Researcher: The target is ClpS, a bacterial adapter for the ATP-dependent Clp protease. Its site combines helices with neighbouring loops, and the binder is a nanobody, numbered sequentially rather than by an antibody scheme.

Target sequence: MSTLTVTPVLGSGVETRNQTLKPWKVIVLNDDFNTFEHVARCLLKYIPNLTPDRAWELTNQIHNEGRAIVWVGSLEQAELYHEQLKREGLTLAPLENT

Starting nanobody: QVQLVESGGGVVQPGRSLRLSCAASGFLSSSDTMGWYRQAPGKQRELVASIFEFLGLTNYADSVKGRFTISRDNSKNTMYLQMNSLKPEDTAVYYCARVIYGGRISSGPKEYWGQGTQVTVSS

A model of the two together, with the target as the first chain:
Amino acid sequence: MSTLTVTPVLGSGVETRNQTLKPWKVIVLNDDFNTFEHVARCLLKYIPNLTPDRAWELTNQIHNEGRAIVWVGSLEQAELYHEQLKREGLTLAPLENT
Amino acid sequence: QVQLVESGGGVVQPGRSLRLSCAASGFLSSSDTMGWYRQAPGKQRELVASIFEFLGLTNYADSVKGRFTISRDNSKNTMYLQMNSLKPEDTAVYYCARVIYGGRISSGPKEYWGQGTQVTVSS
Repeated sequence: MSTLTVTPVLGSGVETRNQTLKPWKVIVLNDDFNTFEHVARCLLKYIPNLTPDRAWELTNQIHNEGRAIVWVGSLEQAELYHEQLKREGLTLAPLENT
Repeated sequence: QVQLVESGGGVVQPGRSLRLSCAASGFLSSSDTMGWYRQAPGKQRELVASIFEFLGLTNYADSVKGRFTISRDNSKNTMYLQMNSLKPEDTAVYYCARVIYGGRISSGPKEYWGQGTQVTVSS
């Protein structure tokens, strides 16, 4: 069975699944020009339902692991968030599902 | 280059209060962690209180909860530790510290420490 991918947490990844819905991942990558503060504030601004604690956890994951999944969901919403974060100068992986 | 200067230490009787100040200068950011640590003779340095500015989170050692309050005045780049109901076991050198995330997400944090201020609580 394919199910909705759960929201990632710092230091862990959780995989789930659904046949008629393939959740799309918005992934932010480490880089040498954005600040911790800028990354965290962008996540808080555009990604829904993030707490400040969670935004900071994701930002540290990007630093420590090189990448973090910051949103999982429909293609339409993933494209929106991907574009918004890209416009803020963040480095993003190409959109992907599972 | 960040410099931290503590002040406000002294000798007081049990049950009294002191307010420590930590003035910061140099390159600072809004994502810094600021804190007070203390070290009694023959003991390891321990965290007393901290502020993570970006999240507005404060943290206190169990031994000081309800008695000590950390705060800051951003207009003066100054952090404070209000210490009420002081006990002899609070006797220590108090250090302020600041952890600066190096600006870039690829960089690691840097720690800066003050020289310390003595607090002595004795009858």

Modeller: Every structure and binding effect here is computed, with nothing measured in an assay.

Researcher: Binder Ile105, in CDR3, nestles among target residues including Phe36, Val39 and Ile62, while its backbone hydrogen-bonds to Asn34 and His63. What would you expect p.Ile105Asp to do to binding?

Modeller: Probably weaken it. No reliable pose emerges, but burying a charge among those nonpolar side chains is presumably costly.

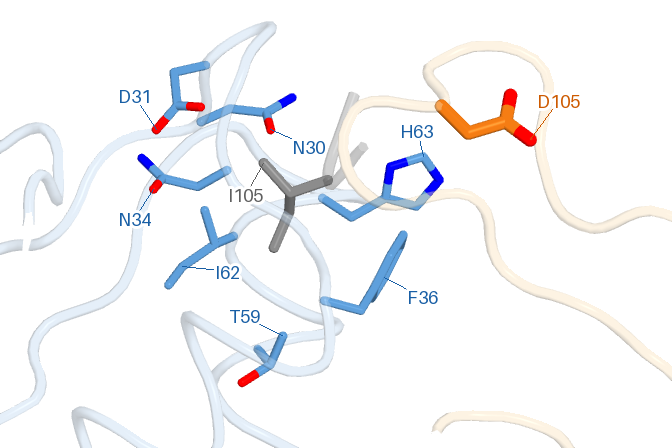
The p.Ile105Asp variant overlaid on the earlier pose, with the old side chain gray, the new orange, and target residues including Phe36, Ile62 and His63 blue. In every panel, a dashed line is a polar contact in that particular model; the text goes by what most predictions agree on, which may be fewer bonds.

Researcher: Binder Gly108, in CDR3, grazes target His63. Should I expect p.Gly108Pro to boost binding?

Modeller: Yes, a large boost is likely, and this becomes the working design. Proline still only grazes His63, and binder Leu55 loses target Pro52, so contacts don't explain the gain. Proline may stiffen the loop in a useful shape.

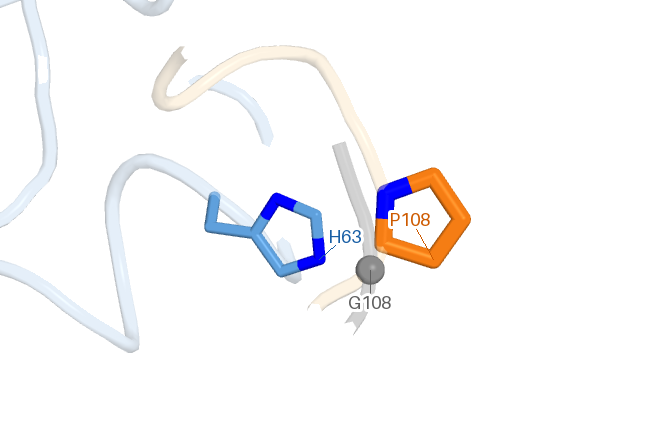
The p.Gly108Pro replacement beside target His63.

Researcher: Binder Thr33, in CDR1, has no steady contact, while Phe52, in CDR2, rests on target Trp56. Would p.Thr33Trp with p.Phe52Val destabilise the complex?

Modeller: No, it is likely stabilised, and both carry forward. Trp33 finds no steady partner here and Val52 only brushes Trp56. The contacts offer no clear explanation, and neither replacement can take sole credit.

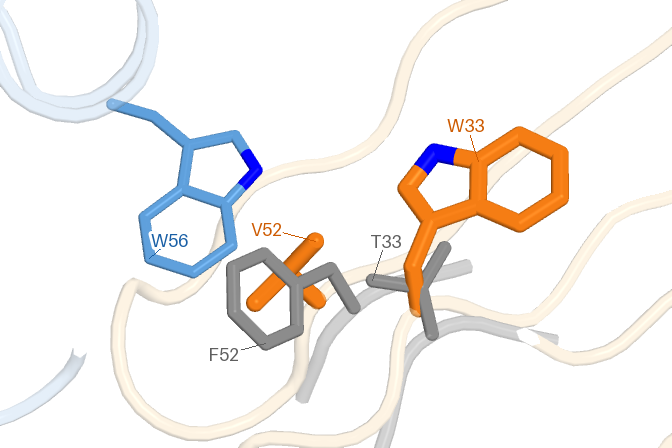
The p.Phe52Val and p.Thr33Trp replacements with target Trp56.

Researcher: Binder Ser31, in CDR1, lies against target Glu37, and binder Ser107, in CDR3, skims target Phe36 and His63. Would p.Ser31Tyr with p.Ser107Ala make a stronger or weaker candidate?

Modeller: Much weaker, the prediction suggests, with no dependable pose. Tyrosine might crowd Glu37, though this variant cannot separate the replacements.

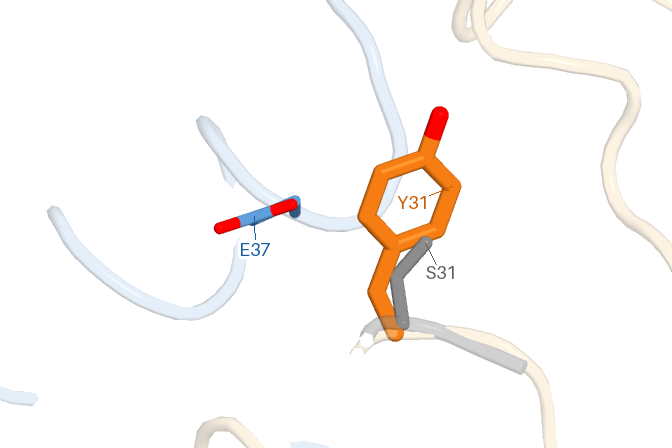
The p.Ser31Tyr replacement overlaid on the earlier pose, near target Glu37.

Researcher: Binder Phe54, in CDR2, contacts target Glu37, Ala40, Arg41 and Trp56. What would p.Phe54Leu do to binding, if anything?

Modeller: Probably weaken it greatly. The pose is uncertain, but leucine may lack the broad, flat surface needed to span those helical residues.

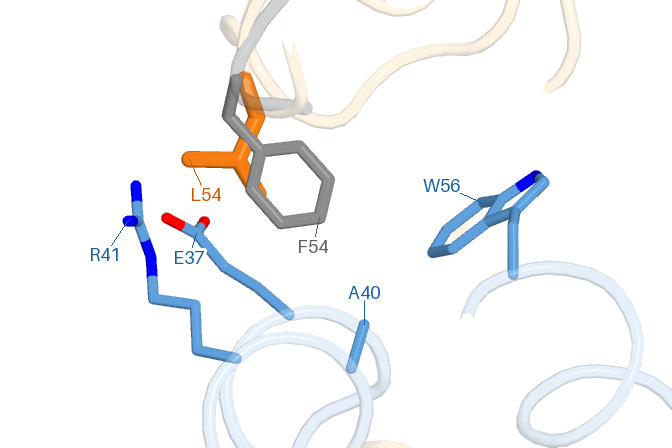
The p.Phe54Leu variant overlaid on the earlier pose, with target Glu37, Ala40, Arg41 and Trp56.

Researcher: Binder Tyr101, in CDR3, leans on target Phe36 and Trp56. Should p.Tyr101Ala boost binding?

Modeller: No, expect a steep decline. Alanine hardly reaches Phe36 and loses Trp56, probably leaving both aromatic rings poorly covered.

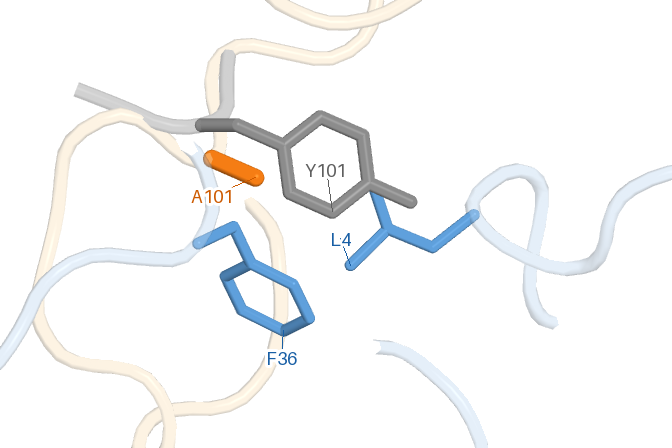
The p.Tyr101Ala replacement near target Leu4 and Phe36, with the old binder overlaid on the new pose.

Researcher: Back at binder Ile105, amid target Phe36, Val39 and Ile62, would p.Ile105Tyr destabilise the complex?

Modeller: Yes, it is likely destabilised severely. Tyrosine adds hydrogen bonds to the backbone of target Thr59 and His63, but binder Ser31, Arg104 and Ser106 lose contacts. The larger ring may fit only by displacing the surrounding interface.

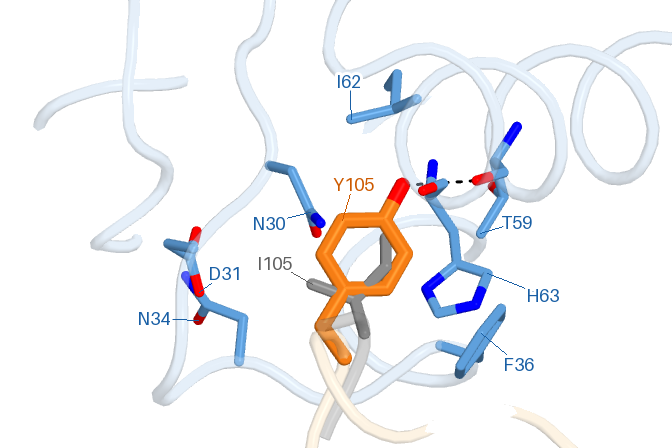
The p.Ile105Tyr replacement among target Phe36, Thr59, Ile62 and His63.

Researcher: In the working design, CDR2's Leu55 now touches target Pro52 and Trp56. Would p.Leu55Tyr bind more strongly or more weakly?

Modeller: Far more weakly, by prediction. The binder cannot be placed with confidence; perhaps a long, polar-tipped ring is too bulky there.

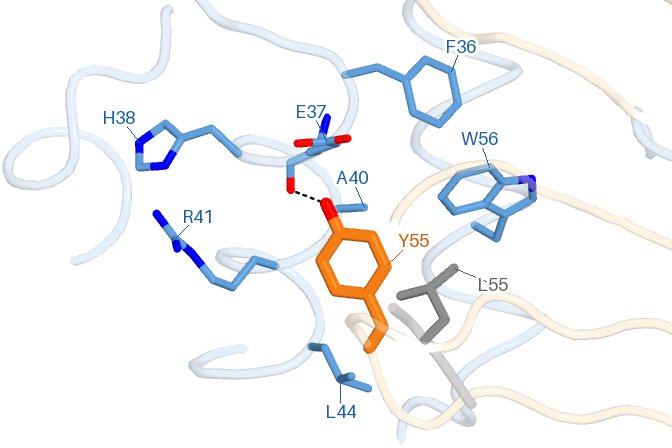
The p.Leu55Tyr replacement with target Ala40, Arg41, Leu44 and Trp56.

Researcher: Binder Ser107 skims target Phe36 and His63. What would you expect from p.Ser107Ala alone?

Modeller: Probably nothing, so serine stays. Alanine keeps the same light contacts, suggesting that the hydroxyl is dispensable and that p.Ser31Tyr drives the earlier pair's decline.

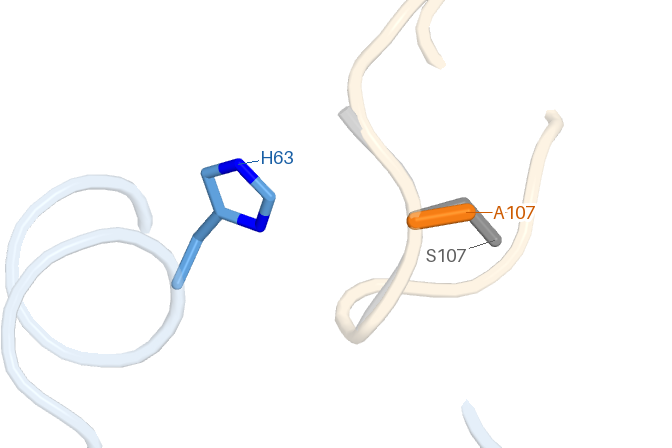
The p.Ser107Ala replacement beside target His63.

Researcher: Binder Leu57, in CDR2, meets target Asp53, and binder Tyr101 covers target Phe36 and Trp56. Should I expect a boost from p.Leu57Phe with p.Tyr101Ala?

Modeller: No, expect a large decline. Phe57 adds target Pro52, and neighbouring binder residues gain contacts, but Ala101 again loses Trp56. That probably dominates, given how p.Tyr101Ala fares alone.

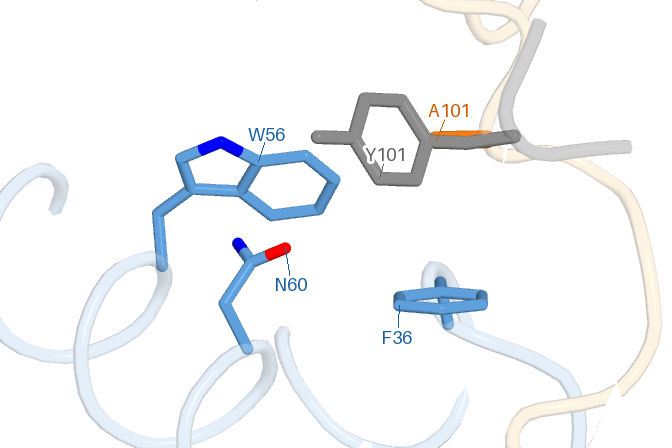
The p.Tyr101Ala replacement with target Phe36, Trp56 and Asn60.

Researcher: Would p.Ile105Thr, where the binder's isoleucine meets target Phe36, Val39 and Ile62, destabilise the complex?

Modeller: Yes, that is likely. Threonine hydrogen-bonds to target Asn30 and the backbone of Asp31 and Asn34, but loses Val39 and Ile62. Polar bonds apparently cannot repay the lost hydrophobic packing.

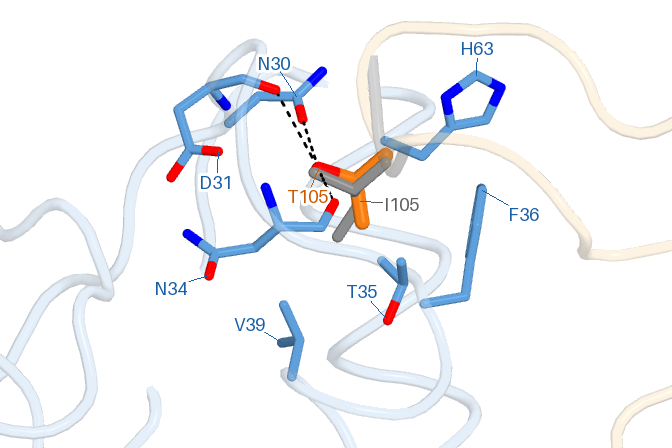
The p.Ile105Thr replacement among target Asn30, Asp31, Asn34, Phe36 and Val39.

Researcher: Would p.Tyr101Met, replacing the binder's ring against target Phe36 and Trp56, give a stronger or weaker candidate?

Modeller: Weaker, it seems from the prediction. Methionine reaches both partners, though binder Arg104 loses its packing against target Asp32. A flexible chain probably substitutes only partly for a flat ring.

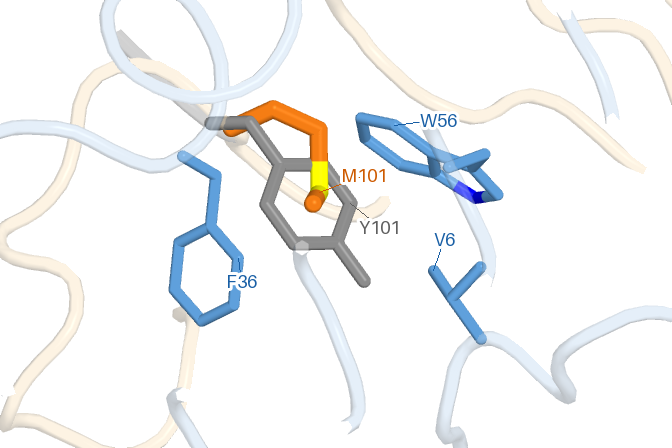
The p.Tyr101Met replacement near target Val6, Phe36 and Trp56, with the old binder overlaid on the new pose.

Researcher: Binder Arg104, in CDR3, lies along target Asp32 and Phe33. How would p.Arg104Met affect binding?

Modeller: Probably hardly at all, and arginine stays. Methionine keeps both contacts and adds target Asn34, so a long side chain may matter more than its charge.

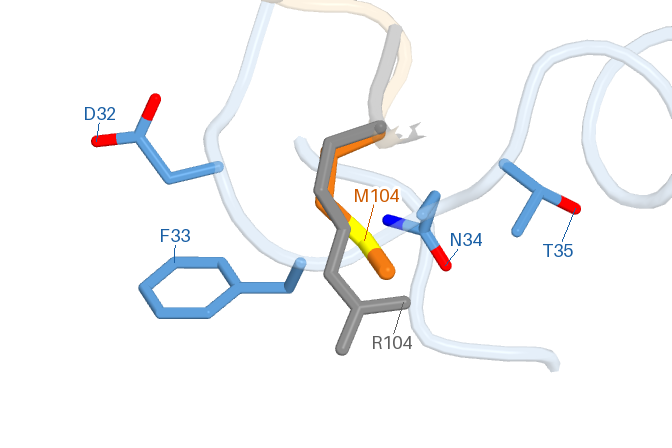
The p.Arg104Met replacement beside target Asp32, Phe33 and Asn34.

Researcher: Binder Asn59, in CDR2, has no lasting target contact. Should p.Asn59Ser boost binding?

Modeller: No, expect no change, and it isn't kept. Serine also finds no partner, which probably explains the indifference.

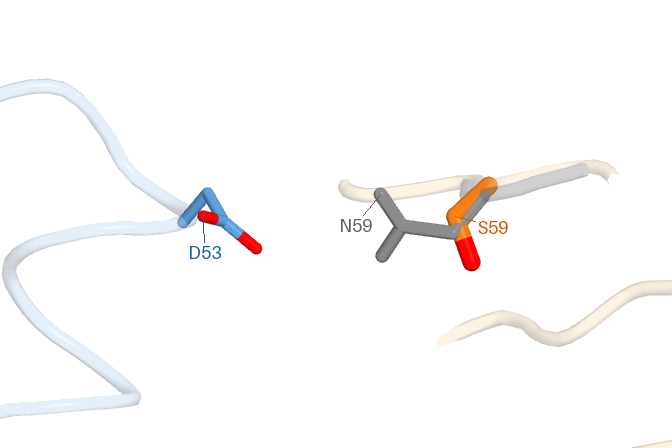
The p.Asn59Ser replacement with target Asp53.

Researcher: Binder Val52 only brushes target Trp56. Would p.Val52Ile destabilise the complex?

Modeller: No, it is likely stabilised, and Ile52 joins the working design. It sits against Trp56, and binder Arg104 gains a hydrogen bond to target Asp32's backbone. The extra carbon plausibly closes a small gap.

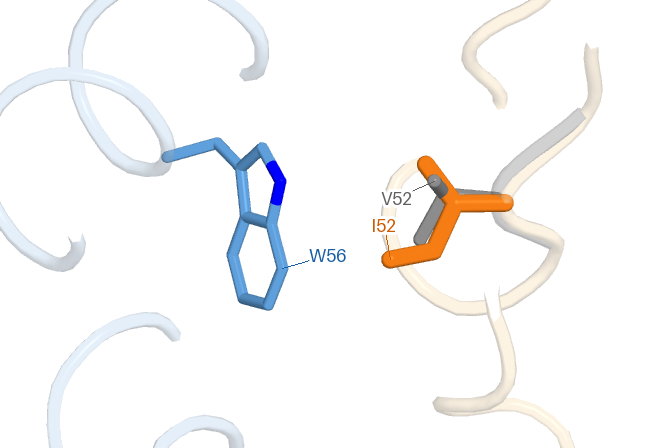
The p.Val52Ile replacement beside target Trp56, with the old binder overlaid on the new pose.

Researcher: Binder Phe54 spans target Glu37, Ala40, Arg41 and Trp56, while CDR3's Pro109 rests on target Phe36 and His63. Is p.Phe54Tyr with p.Pro109Gly a stronger or weaker candidate?

Modeller: Much weaker, as modelled. Tyr54 retains only Glu37, Gly109 just grazes His63, and binder Tyr101 loses Trp56. The added hydroxyl, a looser loop, or both could be responsible.

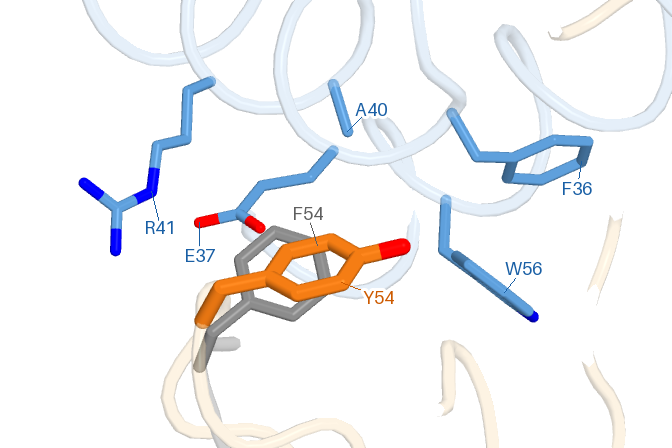
The p.Phe54Tyr replacement with target Glu37, Ala40, Arg41 and Trp56.

Researcher: Binder Ser30, in CDR1, lightly touches target Glu37, and CDR3's Glu111 has no steady partner. What would p.Ser30Asn with p.Glu111Trp do to binding?

Modeller: Probably weaken it sharply. Neither new residue makes a lasting target contact, so the contacts leave this drop unexplained.

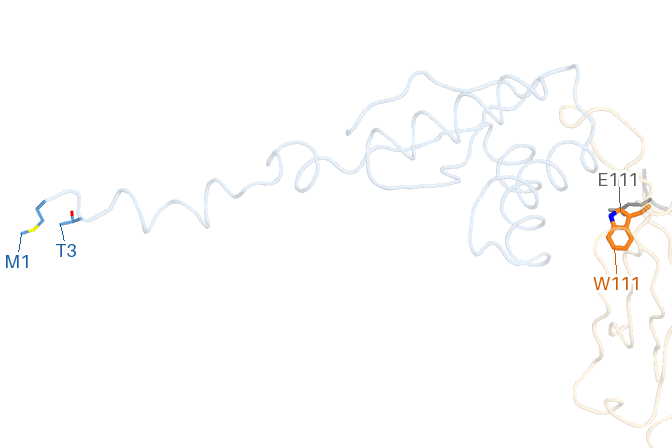
The p.Glu111Trp replacement with target Met1 and Thr3.

Researcher: Binder Trp33 now touches target Leu4, and CDR3's Ser106 hydrogen-bonds to target Asn30, Asp31 and Asp32. Should I expect p.Trp33Thr with p.Ser106Thr to boost binding?

Modeller: No, expect a large decline. Thr33 meets target Trp56 instead of Leu4, and Thr106 hydrogen-bonds only to Asp32. Its added methyl may disrupt the close polar fit, but losing tryptophan could also contribute.

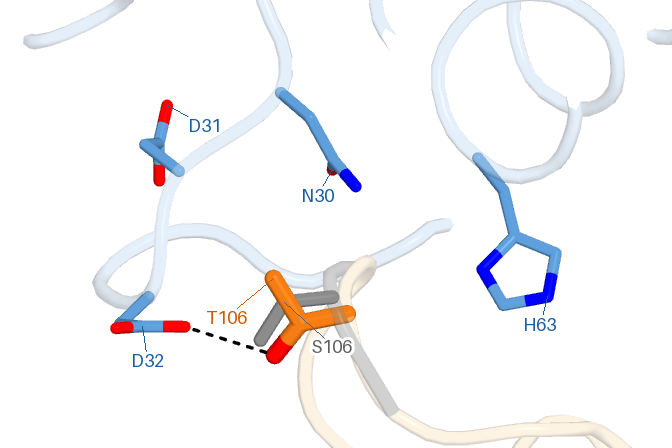
The p.Ser106Thr replacement beside target Asn30, Asp31 and Asp32.

Researcher: With binder Trp33 on target Leu4, and binder Phe54 across target Glu37, Ala40, Arg41 and Trp56, would p.Trp33Ile with p.Phe54His destabilise the complex?

Modeller: Yes, it is likely destabilised greatly, and no trustworthy pose results. A more polar ring may suit position 54 poorly, although the two effects cannot be separated.

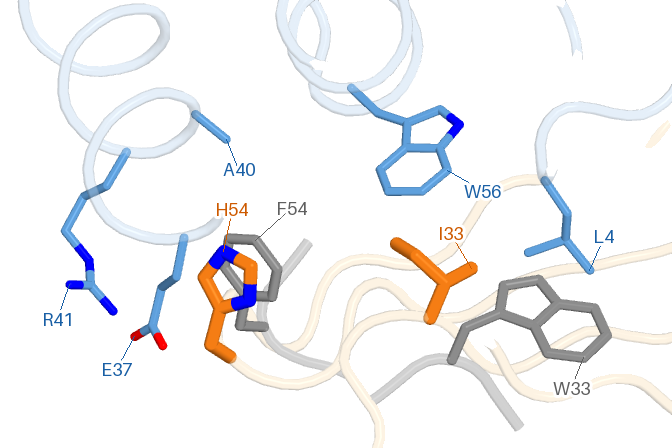
The p.Phe54His and p.Trp33Ile replacements with target Leu4, Glu37, Ala40, Arg41 and Trp56.

Researcher: Which design comes out best overall?

Modeller: The one carrying p.Thr33Trp, p.Phe52Ile and p.Gly108Pro, which is predicted to bind far better than the start.

Its sequence: QVQLVESGGGVVQPGRSLRLSCAASGFLSSSDWMGWYRQAPGKQRELVASIIEFLGLTNYADSVKGRFTISRDNSKNTMYLQMNSLKPEDTAVYYCARVIYGGRISSPPKEYWGQGTQVTVSS

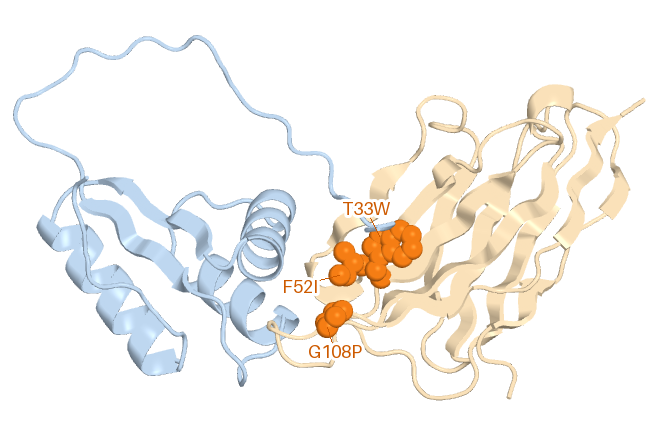
The final complex, with the target pale blue, the binder pale orange, and side chains that differ from the start as orange spheres.

Researcher: What does this target want from a binder?

Modeller: The predictions favor a medium-sized, branched hydrophobic residue, Ile105, among target Phe36, Val39 and Ile62, with binder Ser106 hydrogen-bonding to the adjoining target loop. They favor aromatic rings at binder Phe54 and Tyr101 and aliphatic chains at Ile52 and Leu55, all gathered around target Trp56. Binder Pro108 seems to help through loop shape, while support for Trp33 and Pro109 comes only from paired replacements.

Binder positions 59, 104 and 107 tolerate the replacements tried. The predictions argue against charge, polarity or extra bulk at 105, giving up the rings at 54 or 101, and tyrosine at 55 or probably 31. Added hydrogen bonds appear to be a poor trade when they cost this close packing.